Student: How can a small protein grip a site that mixes greasy side chains, acidic ones and the polar backbone of a strand? The target is a RelE/ParE family toxin from a type II toxin-antitoxin system of Candidatus Thiosymbion oneisti.

Target sequence: MKNVCFEPLAEHELAGAVGYYDDKGPGLGDGLLTEVSTALHQLSGAPFSCPVVYGELRRKPLFRFPYSLIYRIVNHEVQIVAVMHRRRGPVYVAERLRGVDSDG

Starting minibinder, 81 residues: SIREAIREKLATLRPHQSLVASHAATPEQAEEIRRDVRRAVAEARRGLERAGGDERLRRRLEEVVRRGKLTLRLLAVIERQ

Tutor: It has to cover the greasy parts without leaving buried polar groups unpartnered. All structures and binding outcomes here are computer predictions, not measurements. Each design is compared with the best so far, the reference, which is initially the starting binder.

Student: Would you expect S22Q, in the binder's first helix, to destabilise the complex?

Tutor: No, predicted stability stays about the same. Neither serine nor the longer glutamine keeps a steady contact with the target, and the reference is unchanged.

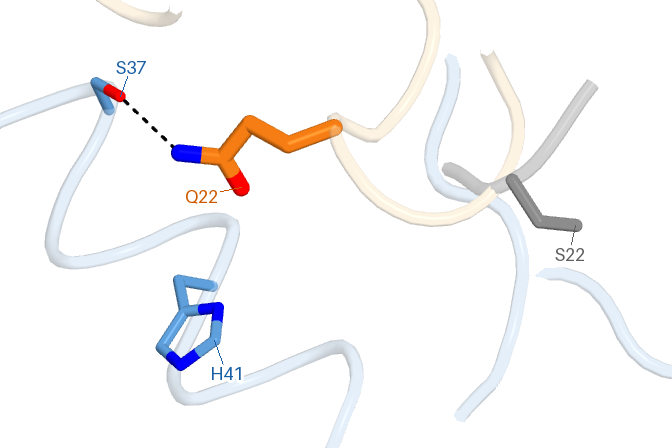
S22Q near target Ser37 and His41, with the old side chain gray, the new one orange and target residues blue. These views use one predicted model apiece and draw its polar contacts as dashes; a bond that most other predictions lack is treated as absent in the text.

Student: Is the variant with A21M, next door, going to bind worse?

Tutor: No, about equally in the model. Binder Ala21 grazes target Val4. Methionine also reaches target Leu40, but both contacts are faint, and it is not adopted.

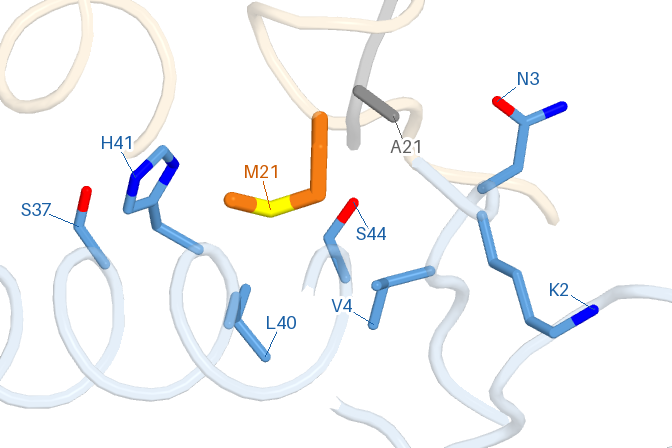
A21M with target Val4 and Leu40.

Student: Does V20P in helix 1, with L74A in helix 3, improve affinity?

Tutor: No, predicted affinity drops sharply, and the binder cannot be placed reliably. Binder Val20 rests against target Val4 and shares a backbone hydrogen bond with it, while binder Leu74 brushes target Leu33. Proline lacks a backbone NH and strains helices, and alanine offers less greasy surface. Either could be responsible.

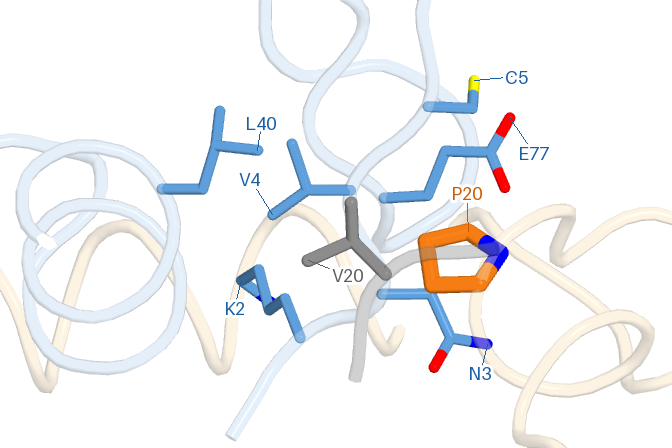
V20P overlaid on the reference pose, near target Asn3, Val4 and Cys5.

Student: After Q17M and V20Q, both in helix 1, does the binder attach better?

Tutor: No, it is predicted to attach about as before. Binder position 17 gains a faint contact with target Glu11. Gln20 loses valine's backbone bond and only skims target Asn3 and Val4, so that bond seems dispensable. Neither mutation is kept.

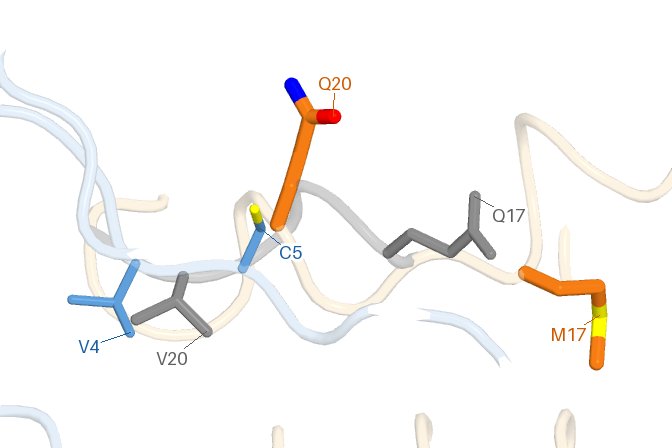
Q17M and V20Q with target Val4 and Cys5.

Student: Would you expect R73F in helix 3, with Q81S at the binder's tip, to destabilise the complex?

Tutor: Yes, it is likely destabilised, with no dependable pose. Binder Arg73 forms salt bridges with target Asp22 and Asp30 and lies against Leu33, while binder Gln81 hydrogen-bonds to target Ser37 and Thr38. Phenylalanine cannot pair with acids and serine has less reach, but their effects cannot be separated.

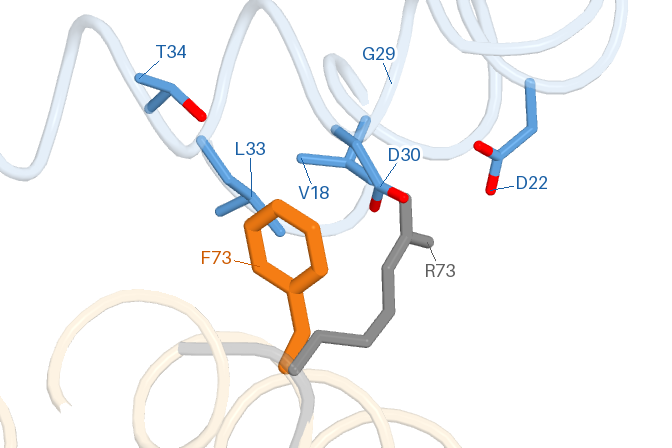
R73F overlaid on the reference pose, with target Asp22, Asp30 and Leu33.

Student: Is H23S, in the loop after helix 1, going to bind worse?

Tutor: No, the prediction is about equal. Binder His23 has no lasting contact, whereas serine touches and hydrogen-bonds to target His41. That new bond brings no evident benefit, so histidine stays.

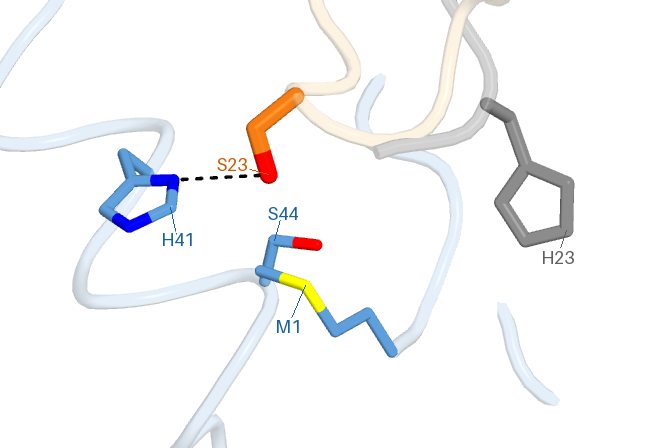
H23S with target Met1, His41 and Ser44.

Student: Does L74E, in helix 3, improve affinity?

Tutor: No, predicted affinity drops and the pose becomes uncertain. Binder Leu74 only brushes target Leu33, but a charge beside that greasy residue, on an already acidic face, is probably costly.

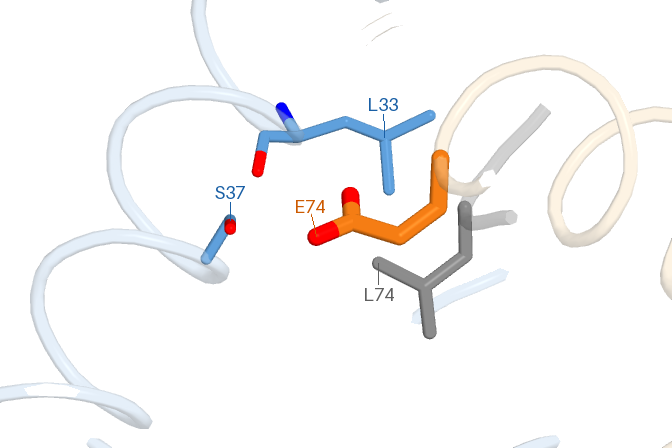
L74E overlaid on the reference pose, with target Leu33 and Ser37.

Student: After R66K and L70H, also in helix 3, does the binder attach better?

Tutor: No, it is expected to attach less well, and its placement is unreliable. Binder Arg66 leans on target Ala15, and binder Leu70 nestles among target Leu14, Ala15 and Leu33. Polar histidine may suit that patch poorly, though the lysine could contribute too.

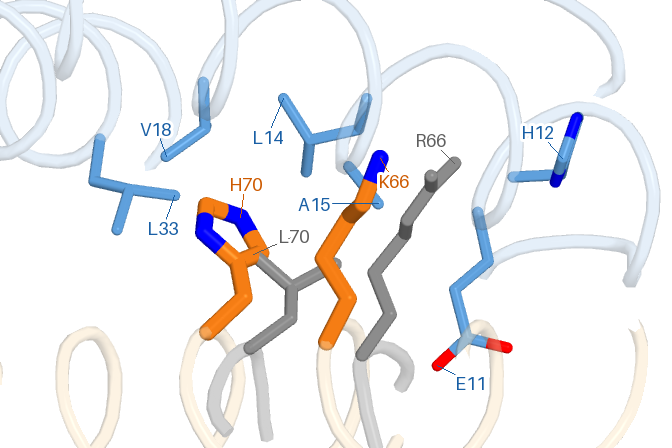
R66K and L70H overlaid on the reference pose, with target Leu14, Ala15 and Leu33.

Student: Would you expect V20I and H23K, in helix 1 and the following loop, to destabilise the complex?

Tutor: No, stability likely stays the same. Binder Ile20 loses hold of target Val4, and Lys23 grazes target Asn3. Meanwhile binder Gln17 hydrogen-bonds to target Glu11, and binder Ser18 meets target Cys5. Losses and gains may cancel, and the reference stands.

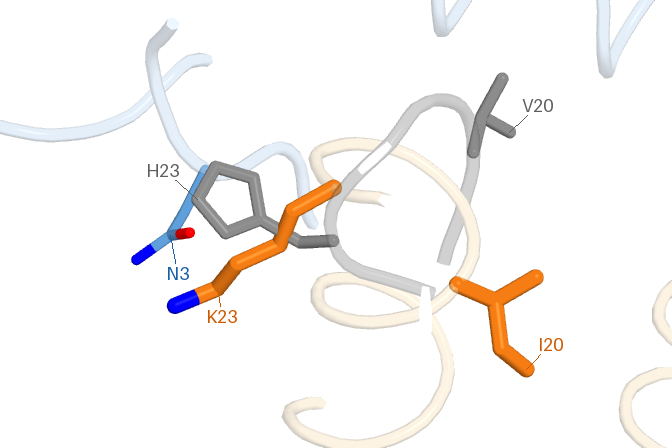
V20I and H23K with target Asn3.

Student: Is L70Y with R73F, both in helix 3, going to bind worse?

Tutor: Yes, far worse by prediction, with no trustworthy pose. Phenylalanine again removes the charge that pairs with target Asp22 and Asp30, and tyrosine may crowd the patch around target Leu14 and Leu33. Both designs containing R73F lose ground, but neither isolates it.

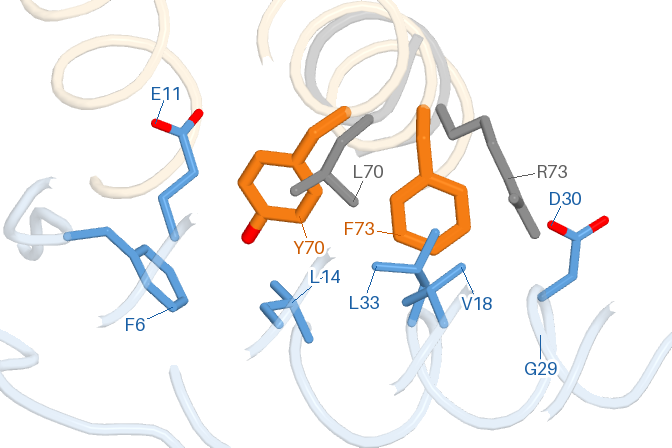
L70Y and R73F overlaid on the reference pose, with target Leu14, Asp30 and Leu33.

Student: Does R80K, late in helix 3, improve affinity?

Tutor: No, predicted affinity is steady. Binder Arg80 has just a glancing contact with target Thr34, which lysine gives up while keeping the charge. Arginine stays.

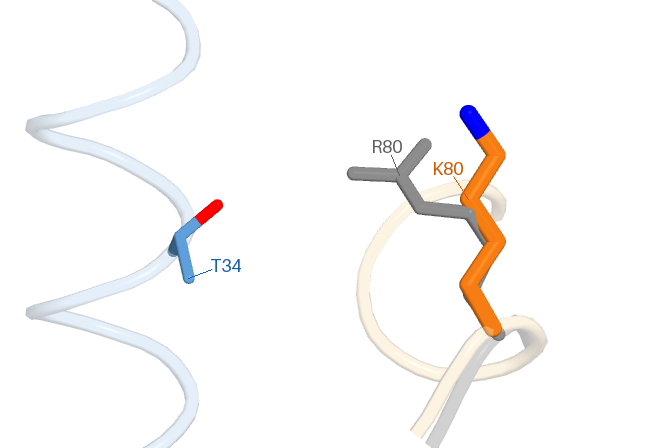
R80K with target Thr34.

Student: After H16N, in helix 1, does the binder attach better?

Tutor: No, about as before in the model. Binder His16 makes no regular contact and asparagine only skims target Pro8, so the position looks peripheral. We still have the starting reference.

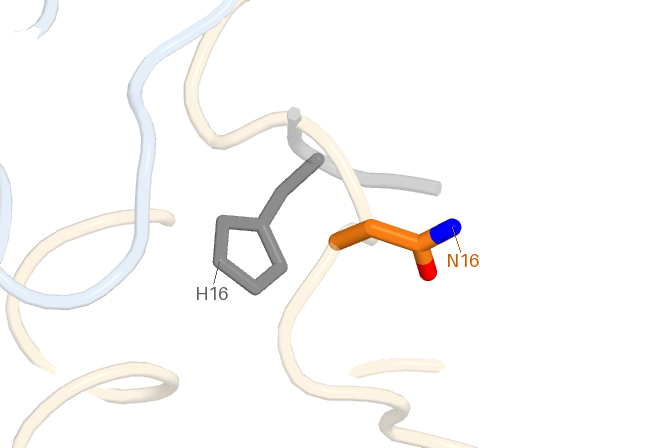
H16N, with no target residue close enough to be drawn.

Student: Would you expect A11E in helix 1, with L70A in helix 3, to destabilise the complex?

Tutor: No, it is likely stabilised a great deal, and this becomes the reference. Binder position 11 has no steady target contact before or after. Binder Ala70 gives up leucine's greasy contacts and merely grazes target Glu11. The gains lie elsewhere: binder Ser18 and Ser22 hydrogen-bond to the backbone of target Val4, and binder His23 to that of target Ser37. The binder may seat differently, but the contacts do not reveal which mutation is responsible.

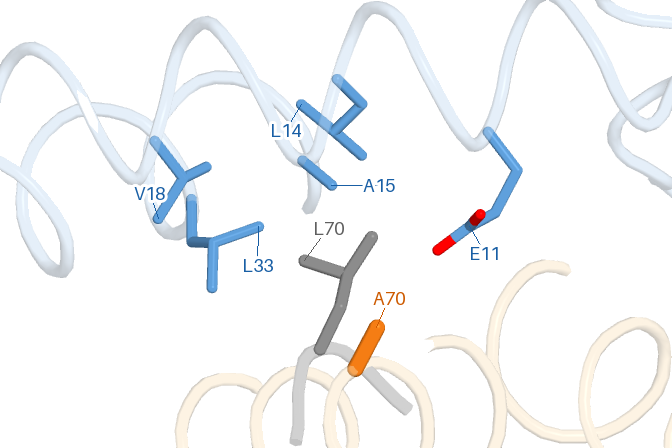
L70A with target Glu11, Leu14, Ala15 and Leu33.

Student: On this new reference, is the loop mutation H23F going to bind worse?

Tutor: Yes, it is predicted to bind worse. Binder His23 now hydrogen-bonds to both the backbone and side chain of target Ser37 and rests against His41. Phenylalanine touches target Met1, Leu40, His41 and Ser44 but cannot make those bonds. The pose shifts and helix 1 loses contacts with target Val4, so greasy contact seems a poor substitute.

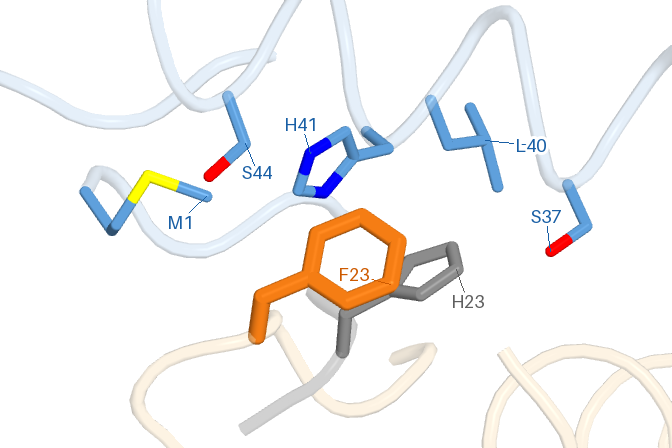
H23F with target Met1, Ser37, Leu40, His41 and Ser44.

Student: Does S22Q in helix 1 improve affinity in this background?

Tutor: No, predicted affinity falls steeply. Binder Ser22 now hydrogen-bonds to the backbone of target Val4, while glutamine finds no steady partner. The binder shifts, and its His23 loses the bonds to target Ser37. The same mutation was probably harmless earlier because serine had no bond to lose.

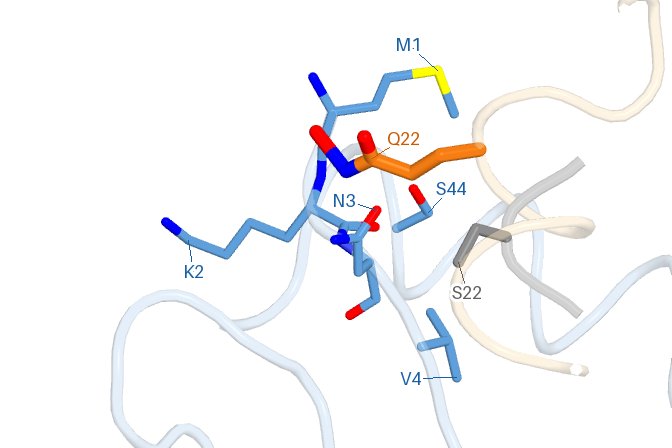
S22Q with target Asn3 and Val4.

Student: After Q17L, in helix 1, does the binder attach better?

Tutor: Yes, it is predicted to attach better, and becomes the reference. Binder Gln17 only brushes target Phe6 and Glu11, whereas leucine settles against both and reaches Leu14. Covering that largely greasy surface plausibly outweighs losses elsewhere, including the bond from binder Gln81 to target Thr38. Binder Ser18 also switches its hydrogen bond from the backbone of target Val4 to that of Phe6.

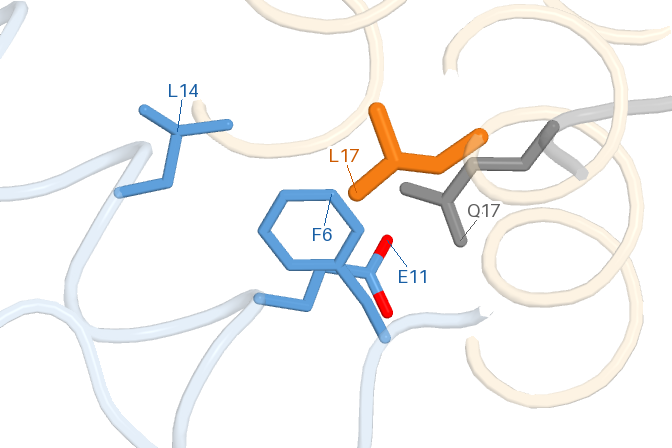
Q17L with target Phe6, Glu11 and Leu14.

Student: Would you expect A70L, restoring the original residue in helix 3, to destabilise the complex?

Tutor: No, it is likely stabilised, so leucine is carried forward. Binder Ala70 by now touches target Ala15. Leucine instead covers target Leu14, which binder Leu17 lets go. Binder Ser22 gains a bond to target Asn3, and binder Arg73 regains target Leu33, although binder Ser18 loses its backbone bond. The earlier large gain therefore does not show that this position needs to be small.

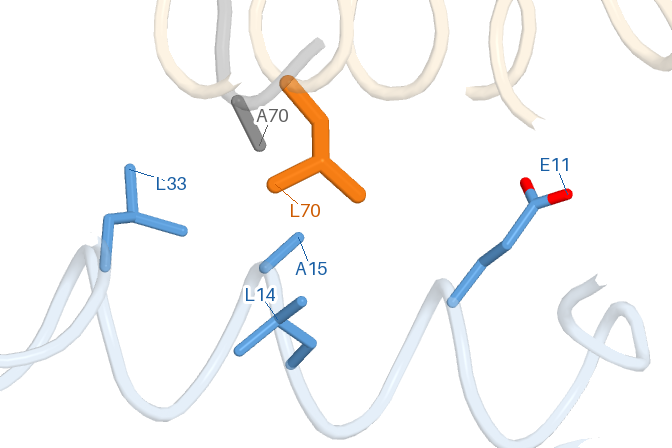
A70L with target Leu14, Ala15 and Leu33.

Student: Is R67K with R80Y, both in helix 3, going to bind worse?

Tutor: Yes, worse in the model. Binder Lys67 preserves arginine's salt bridge to target Glu11. Tyr80 loses arginine's faint contact with target Asp30, and binder Val77 loses that residue too. Removing positive charge near an acid may matter, but neither mutation is isolated.

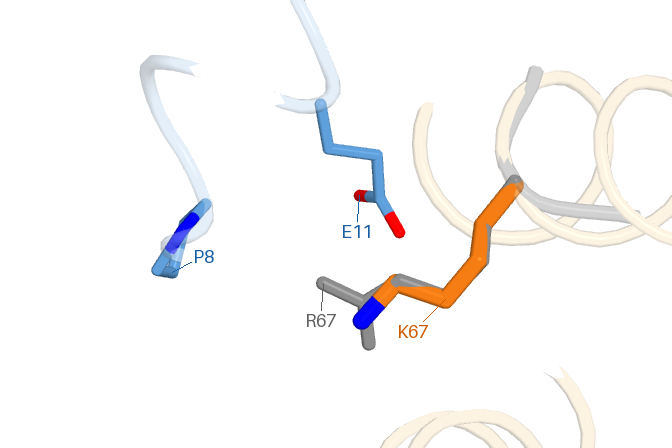
R67K with target Pro8 and Glu11.

Student: Does A21D, in helix 1, improve affinity?

Tutor: No, predicted affinity drops greatly. Binder Ala21 now fits against target Val4 and Phe6, whereas aspartate only grazes Val4. The pose moves, and binder Leu17 and Ser18 lose their hold on target Phe6 and Cys5. Since methionine was tolerated in the starting pose, burying a charge is a likelier problem than size, though the backgrounds differ.

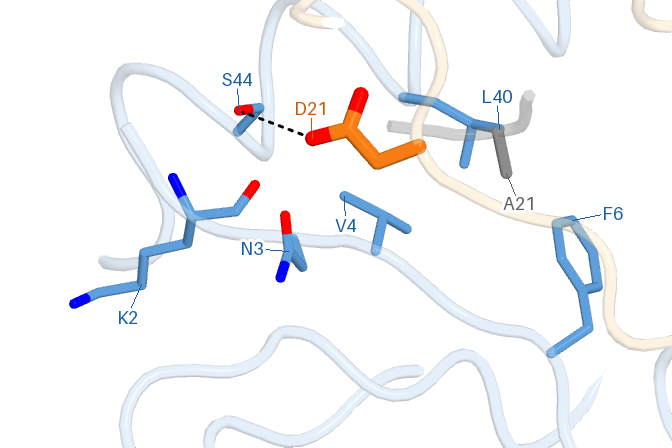
A21D with target Val4, Phe6 and Leu40.

Student: Which design is best overall?

Tutor: The reference reached with A70L. It differs from the start only by A11E and Q17L, and is predicted to bind far better, with a confidently modelled interface.

Final sequence: SIREAIREKLETLRPHLSLVASHAATPEQAEEIRRDVRRAVAEARRGLERAGGDERLRRRLEEVVRRGKLTLRLLAVIERQ

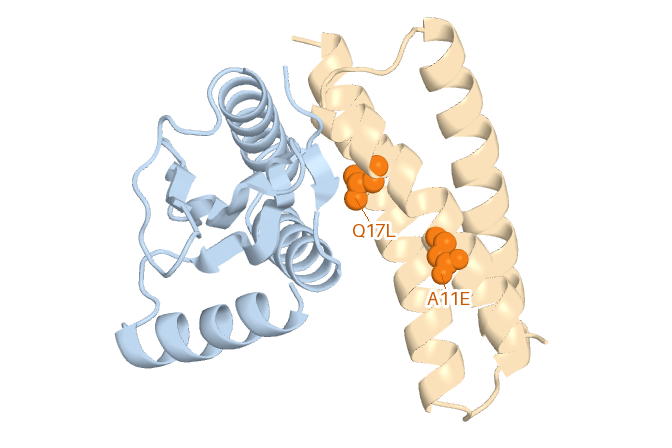
The final complex, with the target pale blue, the binder pale orange and the side chains that differ from the start as orange spheres.

Student: So what does this target want from a binder?

Tutor: The predictions favor a greasy centre with well-placed polar partners around it. On the binder, Leu17 and Ala21 cover target Phe6 and Val4, Leu70 covers target Leu14, Leu74 lies against target Ser37, and Val77 against target Leu33 and Thr34.

For hydrogen bonds, they favor a short serine at binder position 22, reaching target Asn3 and the Val4 backbone, and histidine at 23, reaching target Ser37. Binder Arg14 also bonds to the target's Phe6 backbone, and binder Gln81 to target Ser37 and Thr38. Binder Arg67 pairs with target Glu11, and binder Arg73 with target Asp22 and Asp30, though none of these last four binder residues is tested alone.

The predictions argue against acids at binder positions 21 and 74, and against glutamine at 22 or phenylalanine at 23 once those positions are engaged. Proline at 20 and aromatic rings at 70 or 73 are suspect, but only from paired mutations.